Researcher: The target is the HTH-type transcriptional repressor CzrA from Lachnospiraceae: MQIDYEKYARIFKVMSDPKRLKIIDMLSEGELCACKILEEFHITQPTLSHDMKLMCDLGIVKARKEGKWMQYSLDIDVMNEVYKTVGHLMIPGDYAGLLNCNCSTEKGENES

The starting minibinder is: GLAELVAEFREVSAEYEPKFRDWERKRAASGGRVPEAEEREVRKLLVSTLAIFLQILEVLEEMAAAAGLNQ

Co-folded model of the target and the binder:
Amino acid sequence: MQIDYEKYARIFKVMSDPKRLKIIDMLSEGELCACKILEEFHITQPTLSHDMKLMCDLGIVKARKEGKWMQYSLDIDVMNEVYKTVGHLMIPGDYAGLLNCNCSTEKGENES
Amino acid sequence: GLAELVAEFREVSAEYEPKFRDWERKRAASGGRVPEAEEREVRKLLVSTLAIFLQILEVLEEMAAAAGLNQ
């Protein structure tokens, strides 16, 4: 499976911001109104809308309009895709061959 | 430190994966209906694993900066 490195680099960059990460953590509890998120942070509504657009464009956050307020939630399926990519990058199975390759280079010289 | 973060990542991941699989199975069997409490637990574990991974990345960047490897 080929990893889309540019996509995931952007995802990790967006998620690494402390404010956005705290918003993601809040959304893990359930869907939240933009008004509730604003109460937690001393930021303007345009600033929050910008942060939420970044996460929505990547698909990790879903937006639903309800009256005058946006409602936000996490997309579990997209987040699991991110999780699987992280797991692939951190699991050394793909690198095990590097450790083994050096062991096979001696065979011809010693056997003759 | 880094070793502790990697161990935490592995521990939370081991809890997350079977719960995600169970959630996925129940969602498929019920036409998308899973109890909110169970779904919340899956979301919280998922966010925890990714938050730990991001902390690992931050530690690696700090180590690179201290060693003069940043450009």
């Amino acid at each position: 499976m080929q990893i889309d490195y540019e996509k995931y680099a952007r995802i990790f960059k967006v998620m690494s911001d402390p404010k956005r990460l705290k918003i993601i953590d809040m959304l893990s509890e359930g869907e939240l109104c933009a008004c509730k998120i604003l109460e937690e942070f001393h930021i303007t509504q345009p600033t929050l809308s910008h942060d939420m657009k970044l996460m929505c464009d990547l698909g990790i956050v879903k937006a639903r309009k309800e009256g005058k307020w946006m409602q936000y939630s996490l997309d579990i399926d997209v987040m699991n895709e991110v999780y699987k990519t992280v797991g692939h990058l951190m699991i050394p199975g793909d690198y095990a061959g590097l450790l083994n390759c050096n062991c096979s280079t001696e065979k011809g010289e010693n056997e003759s | 430190g880094l070793a502790e973060l990697v161990a935490e990542f592995r521990e939370v991941s081991a809890e997350y994966e079977p719960k995600f699989r169970d959630w996925e199975r129940k969602r498929a069997a019920s036409g998308g209906r899973v109890p909110e409490a169970e779904e919340r637990e899956v979301r919280k574990l998922l966010v925890s694993t990714l938050a730990i991974f991001l902390q690992i990345l931050e530690v690696l960047e700090e180590m690179a900066a201290a060693a003069g490897l940043n450009q």

Modeller: All the structures and binding effects discussed here are computed predictions, not measurements.

Researcher: The first round puts p.Glu36Asp/p.Val47Met in the binder's second helix. What happens?

Modeller: The pair is predicted to weaken binding sharply. Asp36 gives up a marginal contact, while the longer Met47 trades the target's Ser28 for Leu21, and binder Leu50 loses target Tyr83. Methionine may fit poorly here, but neither mutation is tested alone.

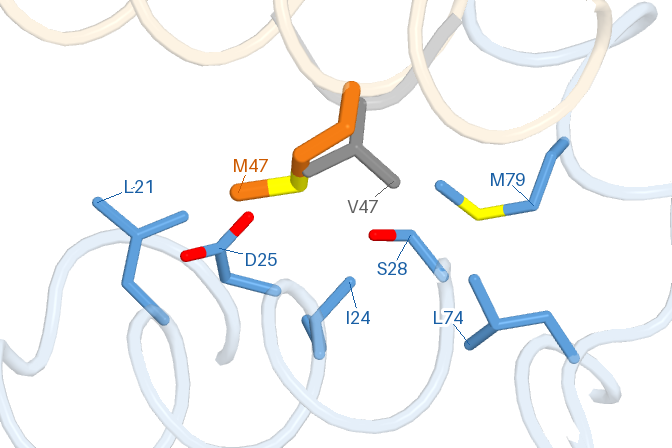
The p.Val47Met site near target Leu21, Ile24, Asp25 and Ser28, with the old side chain gray, the new one orange and target residues blue. The close-ups each come from a single predicted structure, whose polar contacts are dashed; the description keeps to bonds found in a majority of the models.

Researcher: What about p.Arg40Ser/p.Leu54Pro, in the same helix?

Modeller: This is a far poorer predicted binder. Ser40 loses arginine's bonds to target Glu29. Leu54 nestles against the target's hydrophobic Phe12, Met15 and Leu21, whereas proline meets only Ser16 and could also distort the helix.

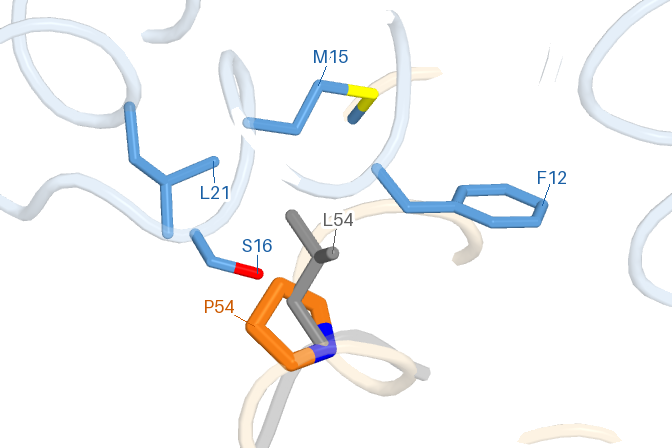
The p.Leu54Pro site with target Phe12, Met15, Ser16 and Leu21.

Researcher: And p.Tyr16Ile, in the first helix?

Modeller: It comes out far behind in the prediction. Isoleucine still touches target Tyr83 but cannot make tyrosine's hydrogen bond to target Asn80. Binder Ser13 also loses its hold on Tyr83, so this polar network probably matters more than the contacts gained with target Lys84.

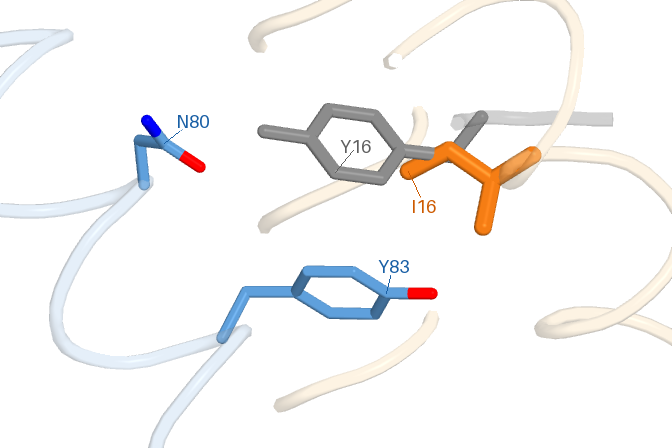
The p.Tyr16Ile site with target Asn80 and Tyr83.

Researcher: How does p.Arg40Thr fare?

Modeller: Predicted binding is about the same, and the starting design remains the parent sequence. The short threonine loses both the salt bridge and the backbone hydrogen bond to target Glu29. These appear dispensable, which suggests that proline was the main problem in round two.

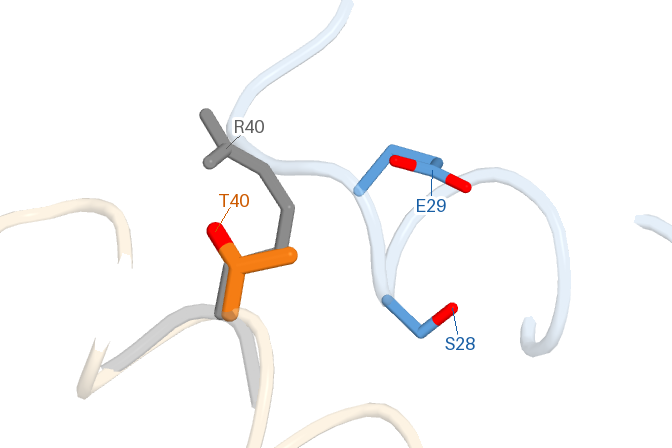
The p.Arg40Thr site with target Ser28 and Glu29.

Researcher: And p.Arg40Lys?

Modeller: Again the prediction hardly moves. Lysine retains the positive charge and the salt bridge to target Glu29, though not the backbone hydrogen bond. Since threonine does about as well, charge seems optional here.

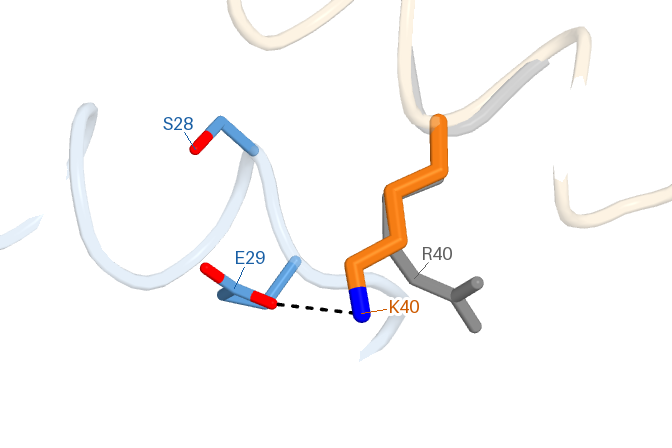
The p.Arg40Lys site with target Ser28 and Glu29.

Researcher: What does the neighbouring p.Glu39Pro do?

Modeller: It leaves predicted binding roughly unchanged. Proline drops glutamate's contact with target Ile76, but binder Glu38 and Leu46 now reach that residue, perhaps compensating. Proline may also be easier to accommodate this early in the helix.

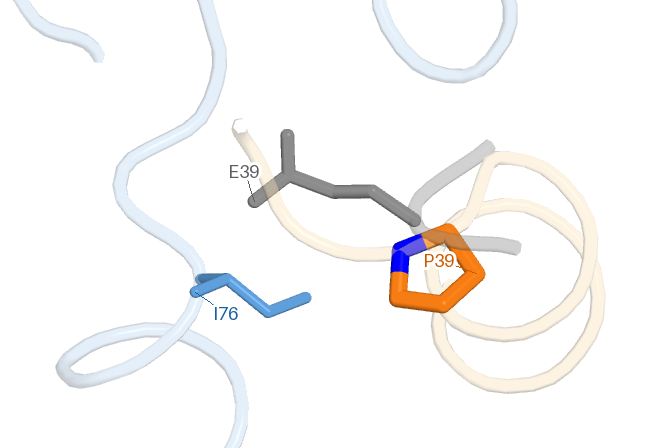
The p.Glu39Pro site with target Ile76.

Researcher: What about p.Arg43Tyr, one helical turn along?

Modeller: That is predicted to diminish binding greatly. Arg43 donates hydrogen bonds to the backbone of target Ser28 and Glu29, where a helix ends. Tyrosine bonds to the backbone of target Leu74 instead, which apparently cannot replace them.

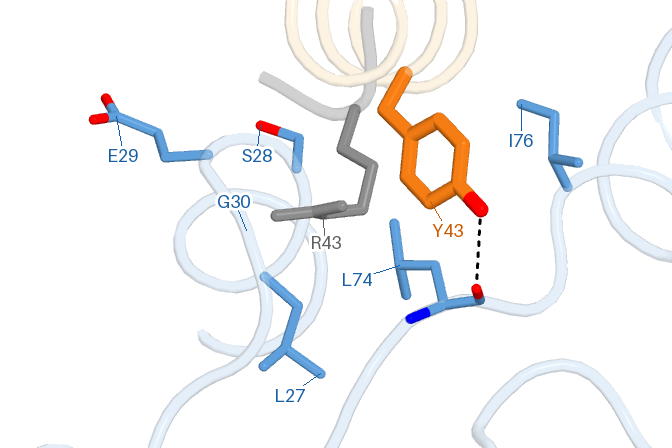
The p.Arg43Tyr site with target Ser28, Glu29, Leu74 and Ile76.

Researcher: And p.Leu46Val, in the middle of the second helix?

Modeller: It comes out behind in the prediction. The shorter valine keeps the target's Met79 and Tyr83 but loses Asn80. The first helix also seems to shift, as binder Ser13 and Tyr16 lose their hydrogen bonds to target Tyr83 and Asn80.

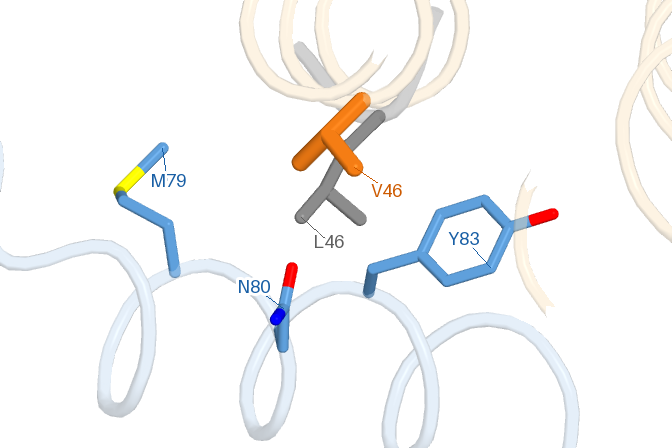
The p.Leu46Val site with target Met79, Asn80 and Tyr83, the old binder laid onto the new pose.

Researcher: How about p.Arg27His/p.Glu36Arg, one in each helix?

Modeller: Together they make a much poorer predicted binder. His27 loses arginine's salt bridge to target Asp77, Arg36 finds no lasting partner, and binder Arg40 loses its backbone bond to target Glu29. The two mutations' effects cannot be separated.

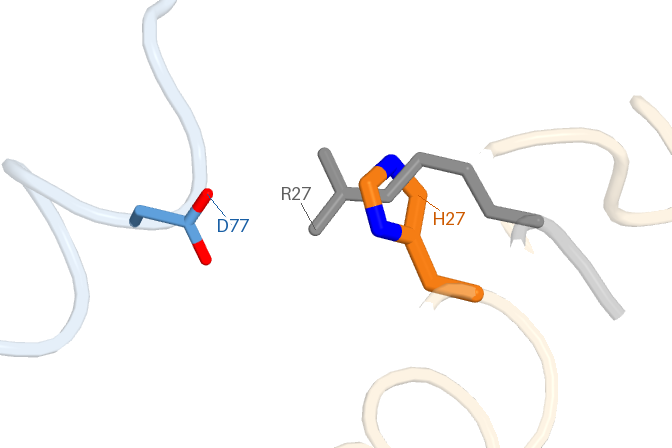
The p.Arg27His site with target Asp77.

Researcher: What happens with p.Arg43Ile?

Modeller: Binding is predicted to weaken greatly. Isoleucine lies against the target's Ser28, Leu74 and Ile76, but its side chain cannot donate hydrogen bonds. As with tyrosine, touching the same surface seems a poor substitute for arginine's backbone bonds.

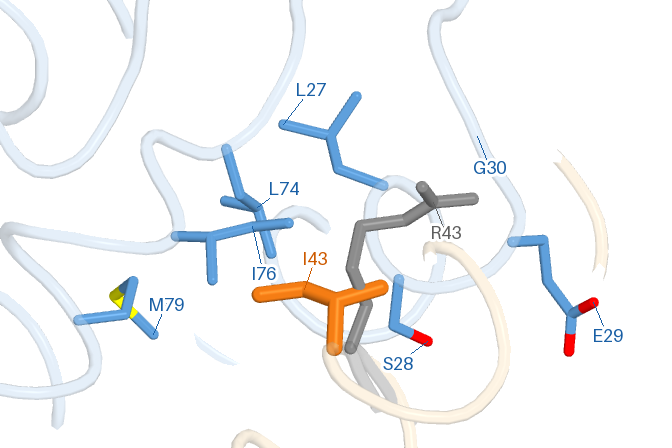
The p.Arg43Ile site with target Ser28, Glu29, Leu74 and Ile76.

Researcher: And p.Trp23Phe, in the first helix?

Modeller: It is predicted to strengthen binding, and this design becomes the parent sequence. Phenylalanine keeps tryptophan's contact with target Ile76, and binder Val42 now joins in. The smaller ring may let both helices close around that hydrophobic side chain.

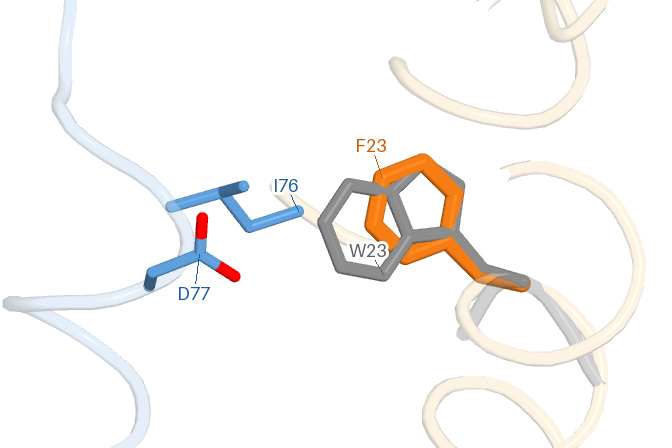
The p.Trp23Phe site with target Ile76 and Asp77.

Researcher: What does p.Arg43Pro do on that background?

Modeller: It is a poorer predicted binder. Proline still touches target Ser28 and Ile76 but lacks arginine's backbone hydrogen bonds, and binder Val42 loses Ile76. The contacts don't explain why the penalty is milder than with tyrosine or isoleucine, though the parent differs.

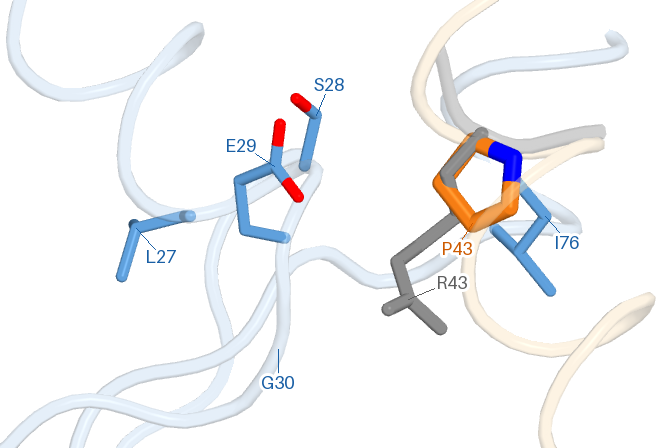
The p.Arg43Pro site with target Ser28, Glu29 and Ile76.

Researcher: And p.Arg27Glu/p.Leu46Val?

Modeller: The pair comes out level with the parent sequence in the prediction and is not kept. Glu27 replaces a salt bridge with a like charge near target Asp77, at surprisingly little net cost. Val46 keeps target Met79 and Tyr83, and in this parent leucine has no Asn80 contact to lose. Valine's effect may therefore depend on its surroundings.

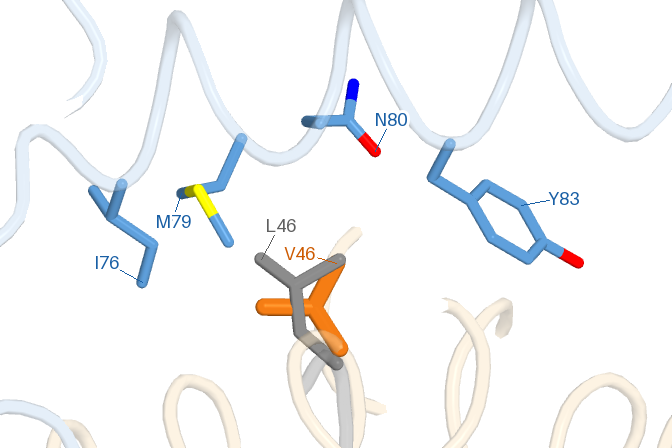
The p.Leu46Val site with target Ile76, Met79, Asn80 and Tyr83.

Researcher: What about p.Val42Leu/p.Leu50Phe, both in the second helix?

Modeller: These are predicted to boost binding, and both join Phe23 in the parent sequence. Leu42 maintains the contact with target Ile76. Phe50 keeps the target's Met15 and Val82, gives up Tyr83, and reaches Ile11, Phe12 and Ile24. The ring plausibly fills this hydrophobic pocket better, although neither mutation is isolated.

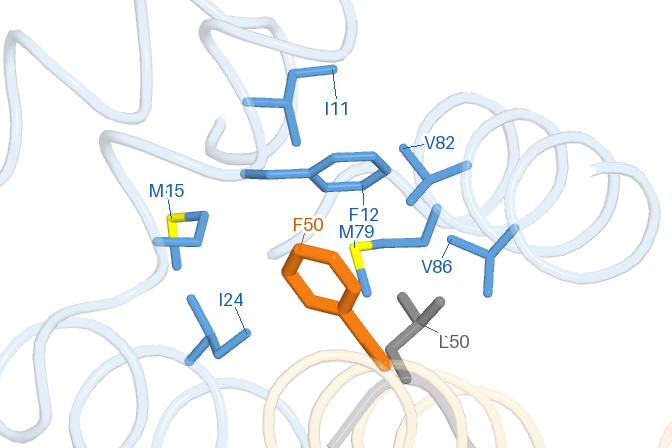
The p.Leu50Phe site with target Ile11, Phe12, Met15, Ile24 and Val82.

Researcher: How does p.Arg33Lys/p.Val59Lys fare?

Modeller: Predicted binding is essentially unchanged, so the parent sequence stays. Binder position 33 lies in the loop and 59 in the second helix, and neither engages the target consistently before or after.

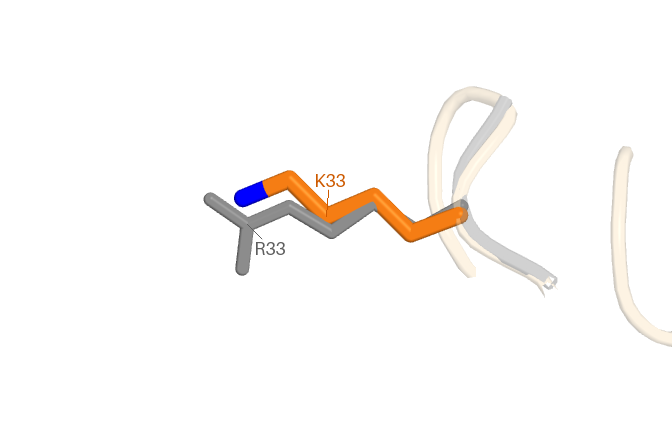
The p.Arg33Lys site, with no target residue close enough to draw.

Researcher: And p.Phe23Ile?

Modeller: This falls behind the parent sequence in the prediction. Isoleucine no longer holds target Ile76, binder Phe20 loses it too, and binder Arg27 parts from target Asp77. An aromatic ring seems to provide reach that the branched side chain lacks.

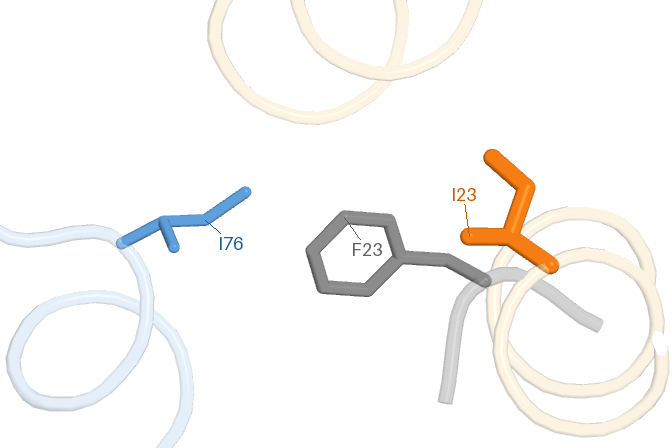
The p.Phe23Ile site with target Ile76.

Researcher: Which design is best overall?

Modeller: The one carrying p.Trp23Phe/p.Val42Leu/p.Leu50Phe is a far better predicted binder than the start, with a confidently modelled interface. Its sequence is: GLAELVAEFREVSAEYEPKFRDFERKRAASGGRVPEAEERELRKLLVSTFAIFLQILEVLEEMAAAAGLNQ

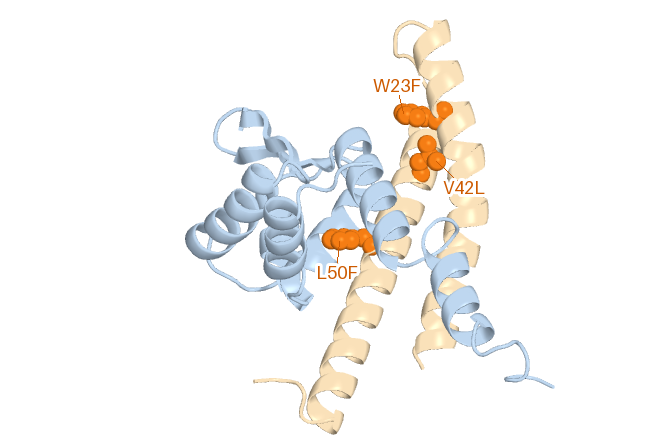
The final complex, with the target pale blue, the binder pale orange and side chains that differ from the start as orange spheres.

Researcher: What does this target want from a binder?

Modeller: The predictions favor hydrophobic side chains against the surface formed by the target's Phe12, Met15, Leu21, Ile24, Val82, Val86 and Met90. Binder Phe50, Val47 and Leu54 cover much of it, along with Phe9 and Phe53, which go untested. Around target Ile76, they favor phenylalanine at binder position 23 over tryptophan or isoleucine, with Phe20 and Leu42 alongside.

They also favor particular hydrogen bonds: binder Arg43 to the backbone of target Ser28 and Glu29, and binder Tyr16 to target Asn80, beside binder Ser13 and Glu17 bonding to target Tyr83. The salt bridges from binder positions 27 and 40 look less important, and leucine is the safer choice at 46. The predictions argue against replacing Arg43 or stripping Tyr16 of its hydroxyl-bearing ring and, less certainly, against proline at 54 or methionine at 47.